An arginine-rich protein surface poses a problem in both charge and shape. Each arginine offers a cationic tip for pairing and a flat face and aliphatic stem for packing, but burying a charge costs it its hydration. The ARID domain of human AT-rich interactive domain-containing protein 5B presents such a surface, spread over helices and loops, and the binder here is an antibody Fv.

Target sequence: RADEQAFLVALYKYMKERKTPIERIPYLGFKQINLWTMFQAAQKLGGYETITARRQWKHIYDELGGNPGSTSAATCTRRHYERLILPYERFIK

Starting Fv: VH: QVQLVQSGAEVKKPGASVKVSCKAFGYTFTYHDIHWVRQAPGQGLEWVGWIFPFAGRTNYAQKFQGRVTMTRDTSISTAYMELSRLRSDDTAVYYCARENVSIFALDIWGQGTMVTVSS VL: DIQMTQSPSSVSASVGDRVTIACRASESIYNSLNWYQQRPGKAPQLLIYAADKLQSGVPSRFSGSGSGTDFTLTINSLQPEDFATYYCQQDYDDSYTFGGGTKLEIK

A model of the two together, with the target as the first chain:
Amino acid sequence: RADEQAFLVALYKYMKERKTPIERIPYLGFKQINLWTMFQAAQKLGGYETITARRQWKHIYDELGGNPGSTSAATCTRRHYERLILPYERFIK
Amino acid sequence: QVQLVQSGAEVKKPGASVKVSCKAFGYTFTYHDIHWVRQAPGQGLEWVGWIFPFAGRTNYAQKFQGRVTMTRDTSISTAYMELSRLRSDDTAVYYCARENVSIFALDIWGQGTMVTVSS
Amino acid sequence: DIQMTQSPSSVSASVGDRVTIACRASESIYNSLNWYQQRPGKAPQLLIYAADKLQSGVPSRFSGSGSGTDFTLTINSLQPEDFATYYCQQDYDDSYTFGGGTKLEIK
């Protein structure tokens, strides 16, 4: 909760300073993406580069509660991460 | 100030290839995606694909798989679309457009490049 | 691929009229729908993103509505410069498919 709030403040601040503010959060199935859940799931798997190399973006999709059987699950999830979180992930490393 | 400027019109014979350029001005080129959209004379807009300039990662419409290649040169903020094995029904205006990562929409469009394929 | 169907394919209207244009997606795209205007001989221009958000610089007579599969673009009090072709386009998945367009002509 406190960690999630701190993350969101830092993420939104950084993206705004980068001049790519988060103005829209896409849906994954019937609900909008939880950015904290997405970030935590990615960190557990070693971050963007590791997840991409090991082809684990489907796992992130499942963690976010994505609809079973989606044909674009992995590619859409990777693309959302690239837009919303990846710049921040790289900034804090 | 933000704009996309495309290369000039091309006339090609069937079986040839064409490479269209799209130079970005007024924003950080690697922060946003570039899409290619074509429009045959008197027809609607048809999405060709996109490129993510930072990584060079691409996604192409199924119709163009195997014939289109999208690339970029980040040192000159320029995206390219190459279409091979041209046919007469590839005659169209080819637009590049920026996908604004904040809103996901195509908010800046190039002026278009007419590609004419004729015998 | 998600199919986008626009209706009508063309519409005739007079200056001052209220015009509505429909767009339907083959599956739910929630609010991931954009609208573009293309005047003859020009590149398209973004009007509306995320179904109902007006792009900067676009007159308030334009509005969008809908969610899921059914979307509407509305032009209140039609002006001479609004005679153009209008396209919807989905950004829900990696394939940015367009509707077939609706040509708005002066009566």

All structures, and the direction of every change in binding, are computed predictions that no measurement has confirmed. The prefixes H: and L: mark the binder's heavy and light chains, each numbered sequentially, and unprefixed residues belong to the target. Each variant is built on the best design so far, called the parent sequence.

## Variant 1: CDR-H1 and CDR-L1

Binding is examined for H:Tyr31Asn/L:Asn31Asp, and the predicted result is parity with the parent sequence. H:Asn31 keeps the tyrosine's packing against Arg18 and Thr20 and adds hydrogen bonds to Arg18. L:Asp31 turns a glancing contact with Arg24 into a salt bridge. These polar bonds may only repay the cost of displacing water. Neither mutation is kept.

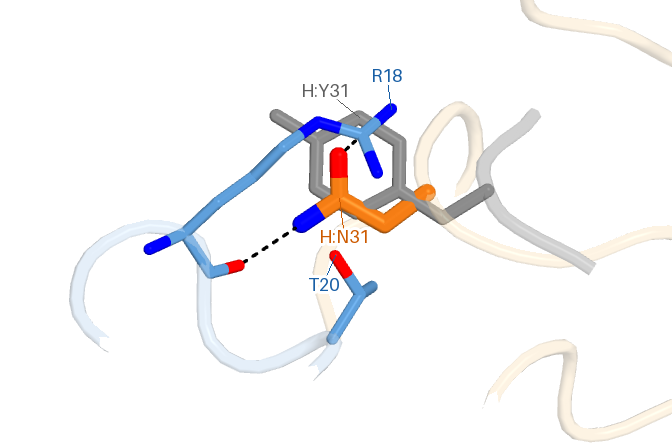
H:Tyr31Asn beside Arg18 and Thr20, with the old side chain gray, the new one orange and target residues blue. In every panel, a dashed line is a polar contact in that particular model; some don't hold up in repeat predictions, and the text doesn't count them.

## Variant 2: CDR-H2

The H:Phe54Tyr variant should, by prediction, bind about as well as the parent sequence. Phenylalanine rests against the helical Arg90, whereas tyrosine only grazes it and finds no target partner for its hydroxyl. Phenylalanine stays.

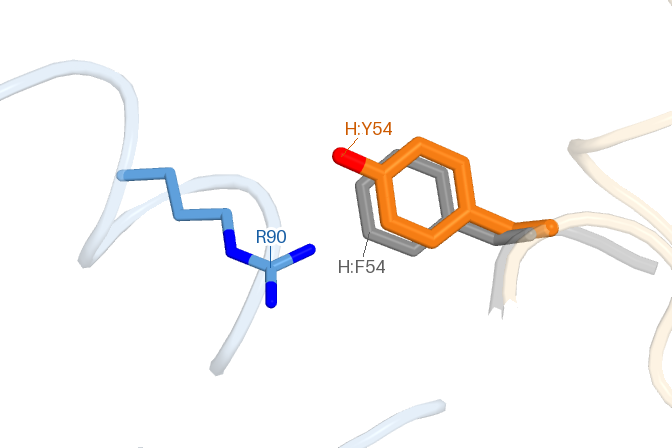
H:Phe54Tyr beside Arg90.

## Variant 3: CDR-L1 and CDR-L3

As far as predicted binding goes, L:Tyr30Asn/L:Asp91Glu is detrimental. L:Tyr30 lies along Tyr27, Gly29 and Phe30 in a target loop, and the smaller asparagine loses both packing and a backbone hydrogen bond at Phe30. L:Glu91 preserves the salt bridge to Arg24. The missing ring is a plausible cause, though the mutations are not separated. Both are discarded.

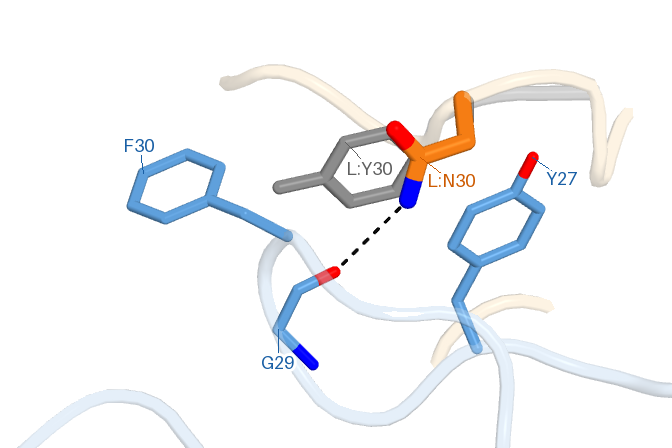
L:Tyr30Asn beside Tyr27, Gly29 and Phe30.

## Variant 4: CDR-H3

For H:Phe104Tyr, the computed result is a gain in binding over the parent sequence. The ring still sits against Arg24, Pro26 and Arg83, and now also touches and hydrogen-bonds to His80. Reaching a polar partner without giving up packing probably explains the gain. This variant becomes the parent sequence.

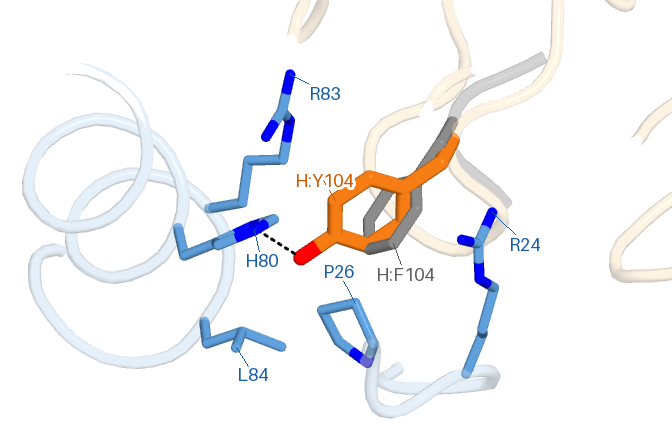
H:Phe104Tyr among Arg24, Pro26, His80, Arg83 and Leu84.

## Variant 5: two positions in CDR-H3

The H:Glu99Asp/H:Tyr104Asp variant is expected to bind far less tightly than the parent sequence. H:Asp99 pairs with Arg79 as well as Arg83, and H:Asp104 forms salt bridges with Arg24 and Arg83, but the ring's contacts with Pro26 and His80 vanish. Extra ion pairs seem a poor substitute for aromatic packing, although shortening H:Glu99 may also contribute. The pair is dropped.

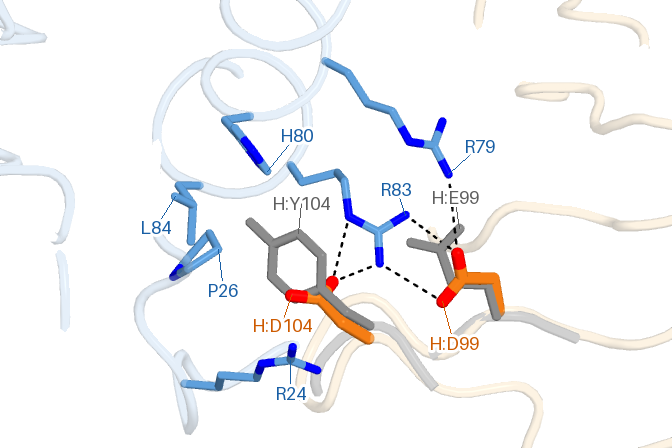
H:Glu99Asp/H:Tyr104Asp among Arg24, Pro26, Arg79, His80, Arg83 and Leu84.

## Variant 6: CDR-H2

In terms of modelled binding, H:Phe52Asp is slightly beneficial. Local contacts do not explain this: packing against Arg79 and Glu82 disappears, and the new carboxylate lies near the like-charged Glu82. Elsewhere, H:Glu99 and L:Asp94 gain salt bridges to Arg79, which may compensate, while H:Tyr104 loses contact with His80. The mutation is carried forward.

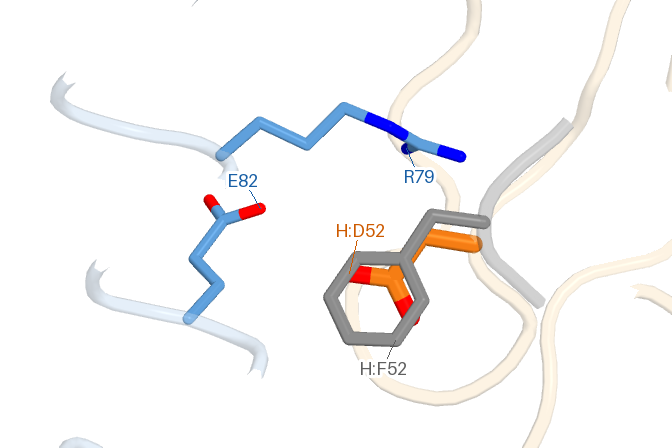
H:Phe52Asp beside Arg79 and Glu82.

## Variant 7: CDR-H3 and CDR-L1

When H:Tyr104Phe/L:Asn31Asp is examined, the prediction is a gain in binding over the parent sequence. The restored phenylalanine packs against Arg24, Pro26 and Arg83, as did the tyrosine, which no longer reached His80. L:Asp31 pairs with Arg24 and leans on Tyr27, both of which asparagine scarcely touched, and L:Asp94 gains a bridge to Arg78. Neither mutation can take sole credit, and both enter the parent sequence.

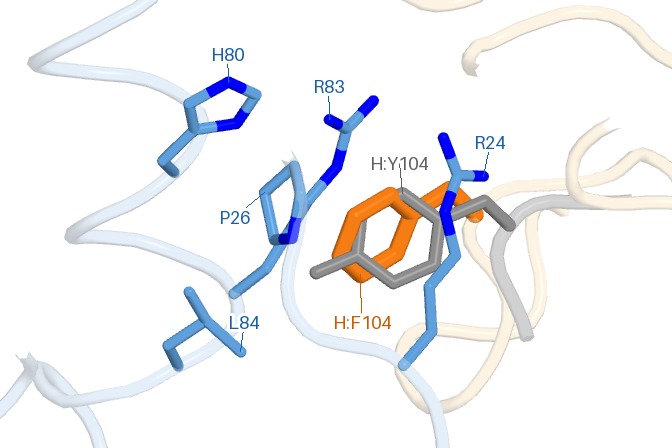
H:Tyr104Phe among Arg24, Pro26, His80, Arg83 and Leu84.

## Variant 8: CDR-H1

On its own, H:Tyr31Asn is expected to bind about as well as the parent sequence. Asparagine again retains the packing against Arg18 and Thr20 and hydrogen-bonds to the side chain and backbone of Arg18. A ring thus appears dispensable here, but the exchange offers no advantage and is not adopted.

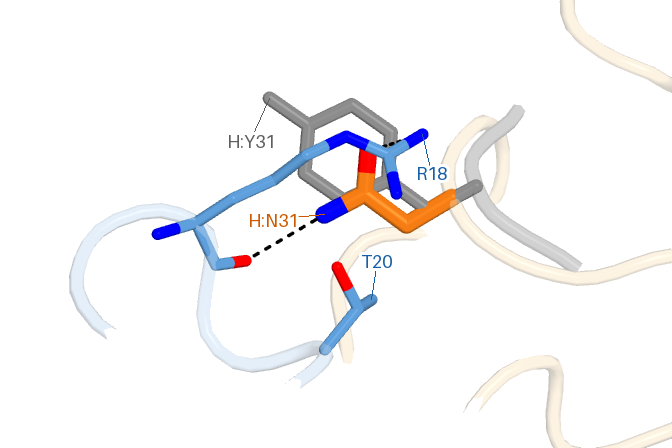
H:Tyr31Asn beside Arg18 and Thr20.

## Variant 9: CDR-H2 and CDR-L1

For predicted binding, H:Trp50Arg/L:Asp31Ser is neutral. H:Arg50 lies against Arg79 as tryptophan did, but brings positive charge close to it and to Arg78. L:Ser31 gives up the salt bridge to Arg24. Both changes look unfavorable, so the contacts leave this tolerance unexplained. The parent sequence stands.

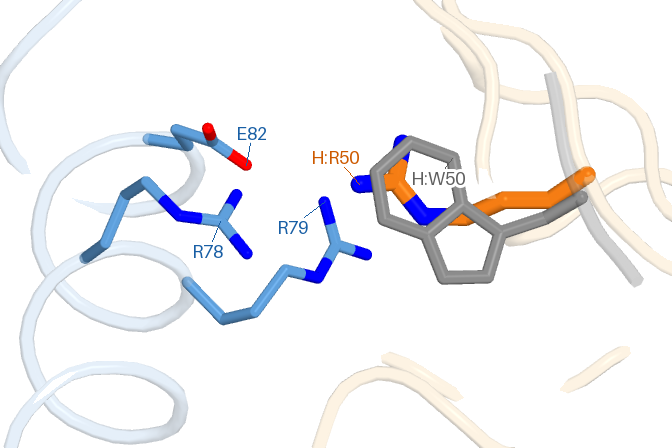
H:Trp50Arg beside Arg78, Arg79 and Glu82.

## Variant 10: CDR-H1

For H:Tyr31Glu, the computed result is a loss of binding relative to the parent sequence. Glutamate forms a salt bridge with Arg18 but no longer packs against Thr20, and the L:Asp94 bridge to Arg79 is lost. The new pair may not repay the cost of dehydrating a carboxylate. Tyrosine stays.

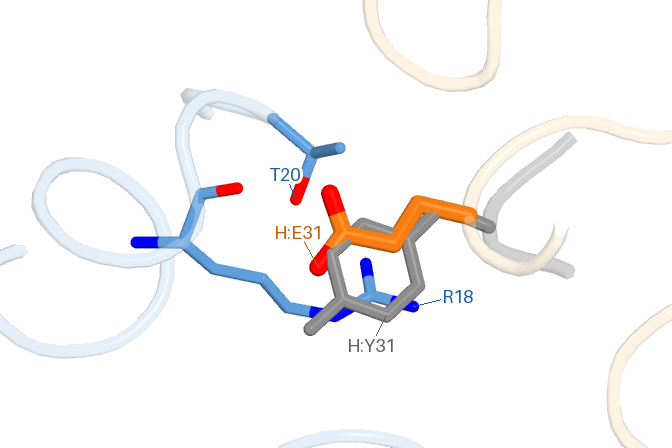
H:Tyr31Glu beside Arg18 and Thr20.

## Variant 11: CDR-L1 and CDR-L3

The L:Ser32Asp/L:Asp91Glu variant should match the parent sequence in modelled affinity. L:Asp32 replaces a hydrogen bond to Arg24 with a salt bridge and also bonds to His80, while the longer L:Glu91 pairs with Arg83 as well as Arg24. However, H:Ile103 loses its backbone bond to Arg24 and L:Asp94 its bridge to Arg79, so the changes may cancel. Neither mutation is retained.

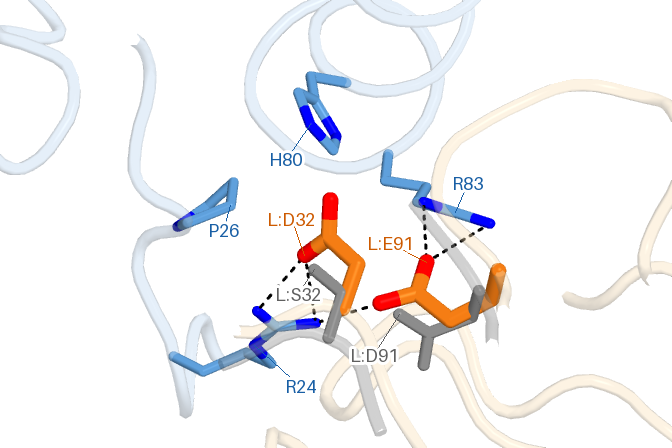
L:Ser32Asp/L:Asp91Glu among Arg24, Pro26, His80 and Arg83.

## Variant 12: CDR-H2 and CDR-L1

As far as computed binding goes, H:Arg57Ile/L:Tyr30Phe is detrimental. Isoleucine replaces a like-charge approach to Arg78 with packing. L:Phe30 still lies along the target loop but lacks the tyrosine's hydrogen bonds to Asn67 and the Gly29 backbone, and neighboring L:Asp31 loses its bridge to Arg24. The hydroxyl may help position CDR-L1, though its effect is not isolated. Both mutations are discarded.

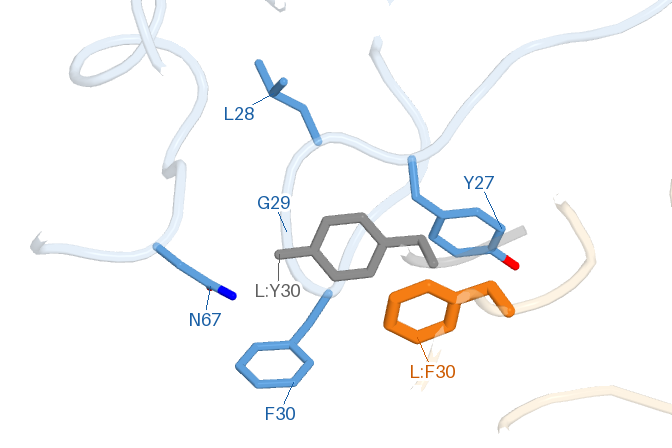
L:Tyr30Phe beside Tyr27, Leu28, Gly29, Phe30 and Asn67.

## Variant 13: CDR-H3

Binding is examined for H:Ile103His, and the prediction is parity with the parent sequence. Packing against Glu23 is lost, while the hydrogen bond from the binder's backbone to Arg24 persists. This suggests that the main chain matters more than the side chain here. Isoleucine remains.

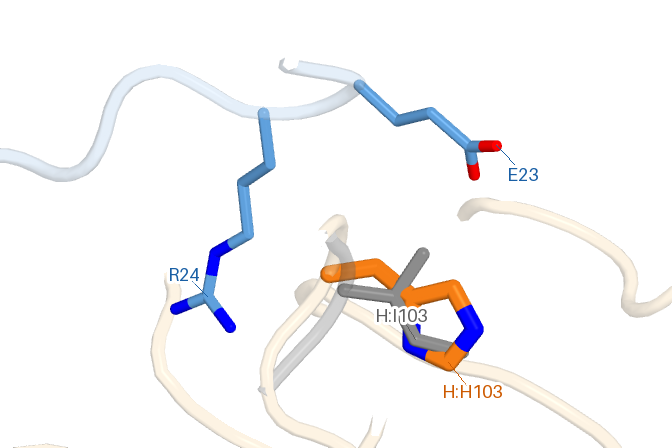
H:Ile103His beside Glu23 and Arg24.

## Variant 14: CDR-H1

The H:Tyr31Asp variant is predicted to bind less tightly than the parent sequence. Aspartate keeps the packing against Arg18 and Thr20 and adds a salt bridge to Arg18. Because the similarly sized asparagine is tolerated and glutamate is not, negative charge is a likelier liability than size. The mutation is dropped.

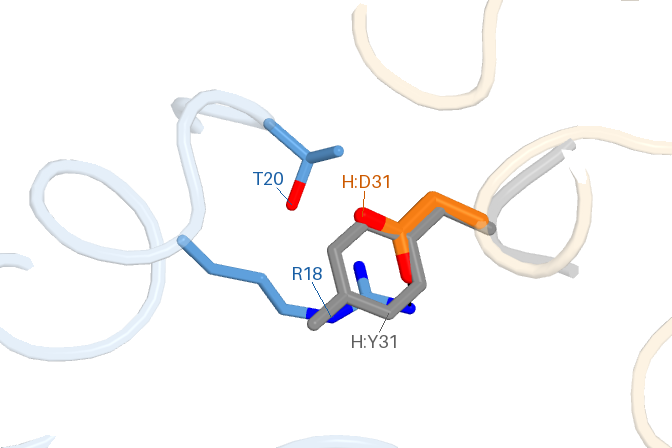
H:Tyr31Asp beside Arg18 and Thr20.

## Variant 15: CDR-H2 and CDR-L3

For modelled binding, H:Arg57His/L:Asp94Glu is detrimental. Histidine removes the positive charge near Arg78 but only brushes the target. L:Asp94 bridges both Arg78 and Arg79, whereas glutamate pairs with Arg79 alone, and L:Asp31 also loses its bridge to Arg24. The shorter acid may fit better, but replacing H:Arg57 also accompanies the loss in variant 12, so either mutation could be responsible. Neither is kept.

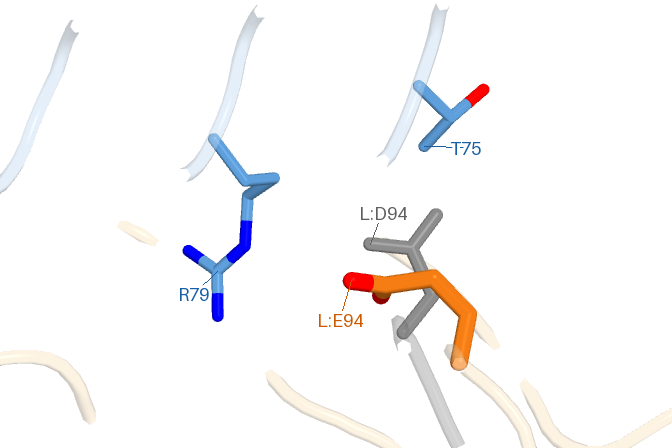
L:Asp94Glu beside Thr75 and Arg79, with the old binder superimposed on the new pose.

## The resulting design

The best design is variant 7, which differs from the start by H:Phe52Asp/L:Asn31Asp. It is predicted to bind far better than the starting Fv, and its interface is modelled with confidence.

Final Fv: VH: QVQLVQSGAEVKKPGASVKVSCKAFGYTFTYHDIHWVRQAPGQGLEWVGWIDPFAGRTNYAQKFQGRVTMTRDTSISTAYMELSRLRSDDTAVYYCARENVSIFALDIWGQGTMVTVSS VL: DIQMTQSPSSVSASVGDRVTIACRASESIYDSLNWYQQRPGKAPQLLIYAADKLQSGVPSRFSGSGSGTDFTLTINSLQPEDFATYYCQQDYDDSYTFGGGTKLEIK

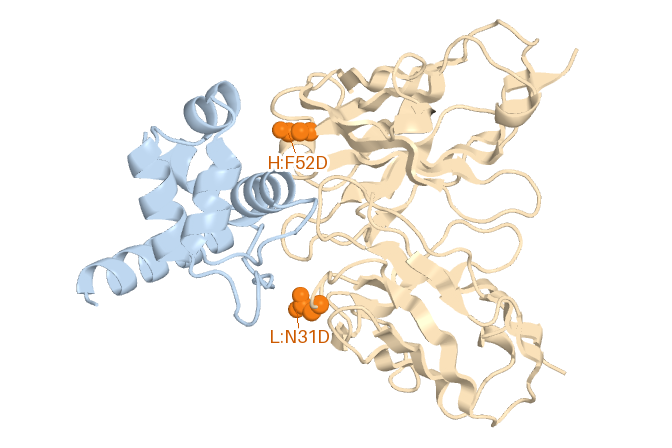
The whole final complex, with the target pale blue, the binder pale orange and the side chains that differ from the start as orange spheres.

## What the target wants

The predictions favor acids around the central arginines: H:Asp33 and H:Glu99 at Arg79, H:Glu99 also at Arg83, L:Asp94 between Arg78 and Arg79, and L:Asp31 and L:Asp91 at Arg24. H:Asp52 helps slightly, perhaps indirectly.

They also favor rings among these charges. H:104 suits phenylalanine or tyrosine against Arg24, Pro26 and Arg83, and L:30 appears to suit tyrosine, which both packs and hydrogen-bonds along the Tyr27 loop, although much of this evidence comes from paired mutations. H:50, H:54 and H:103 tolerate the replacements tried.

The predictions argue against an acid at H:31, where neutral tyrosine or asparagine serves, and give no support to replacing H:Arg57 merely because it lies near a like charge. Above all, they discourage trading a well-packed ring for more salt bridges, even on so basic a surface.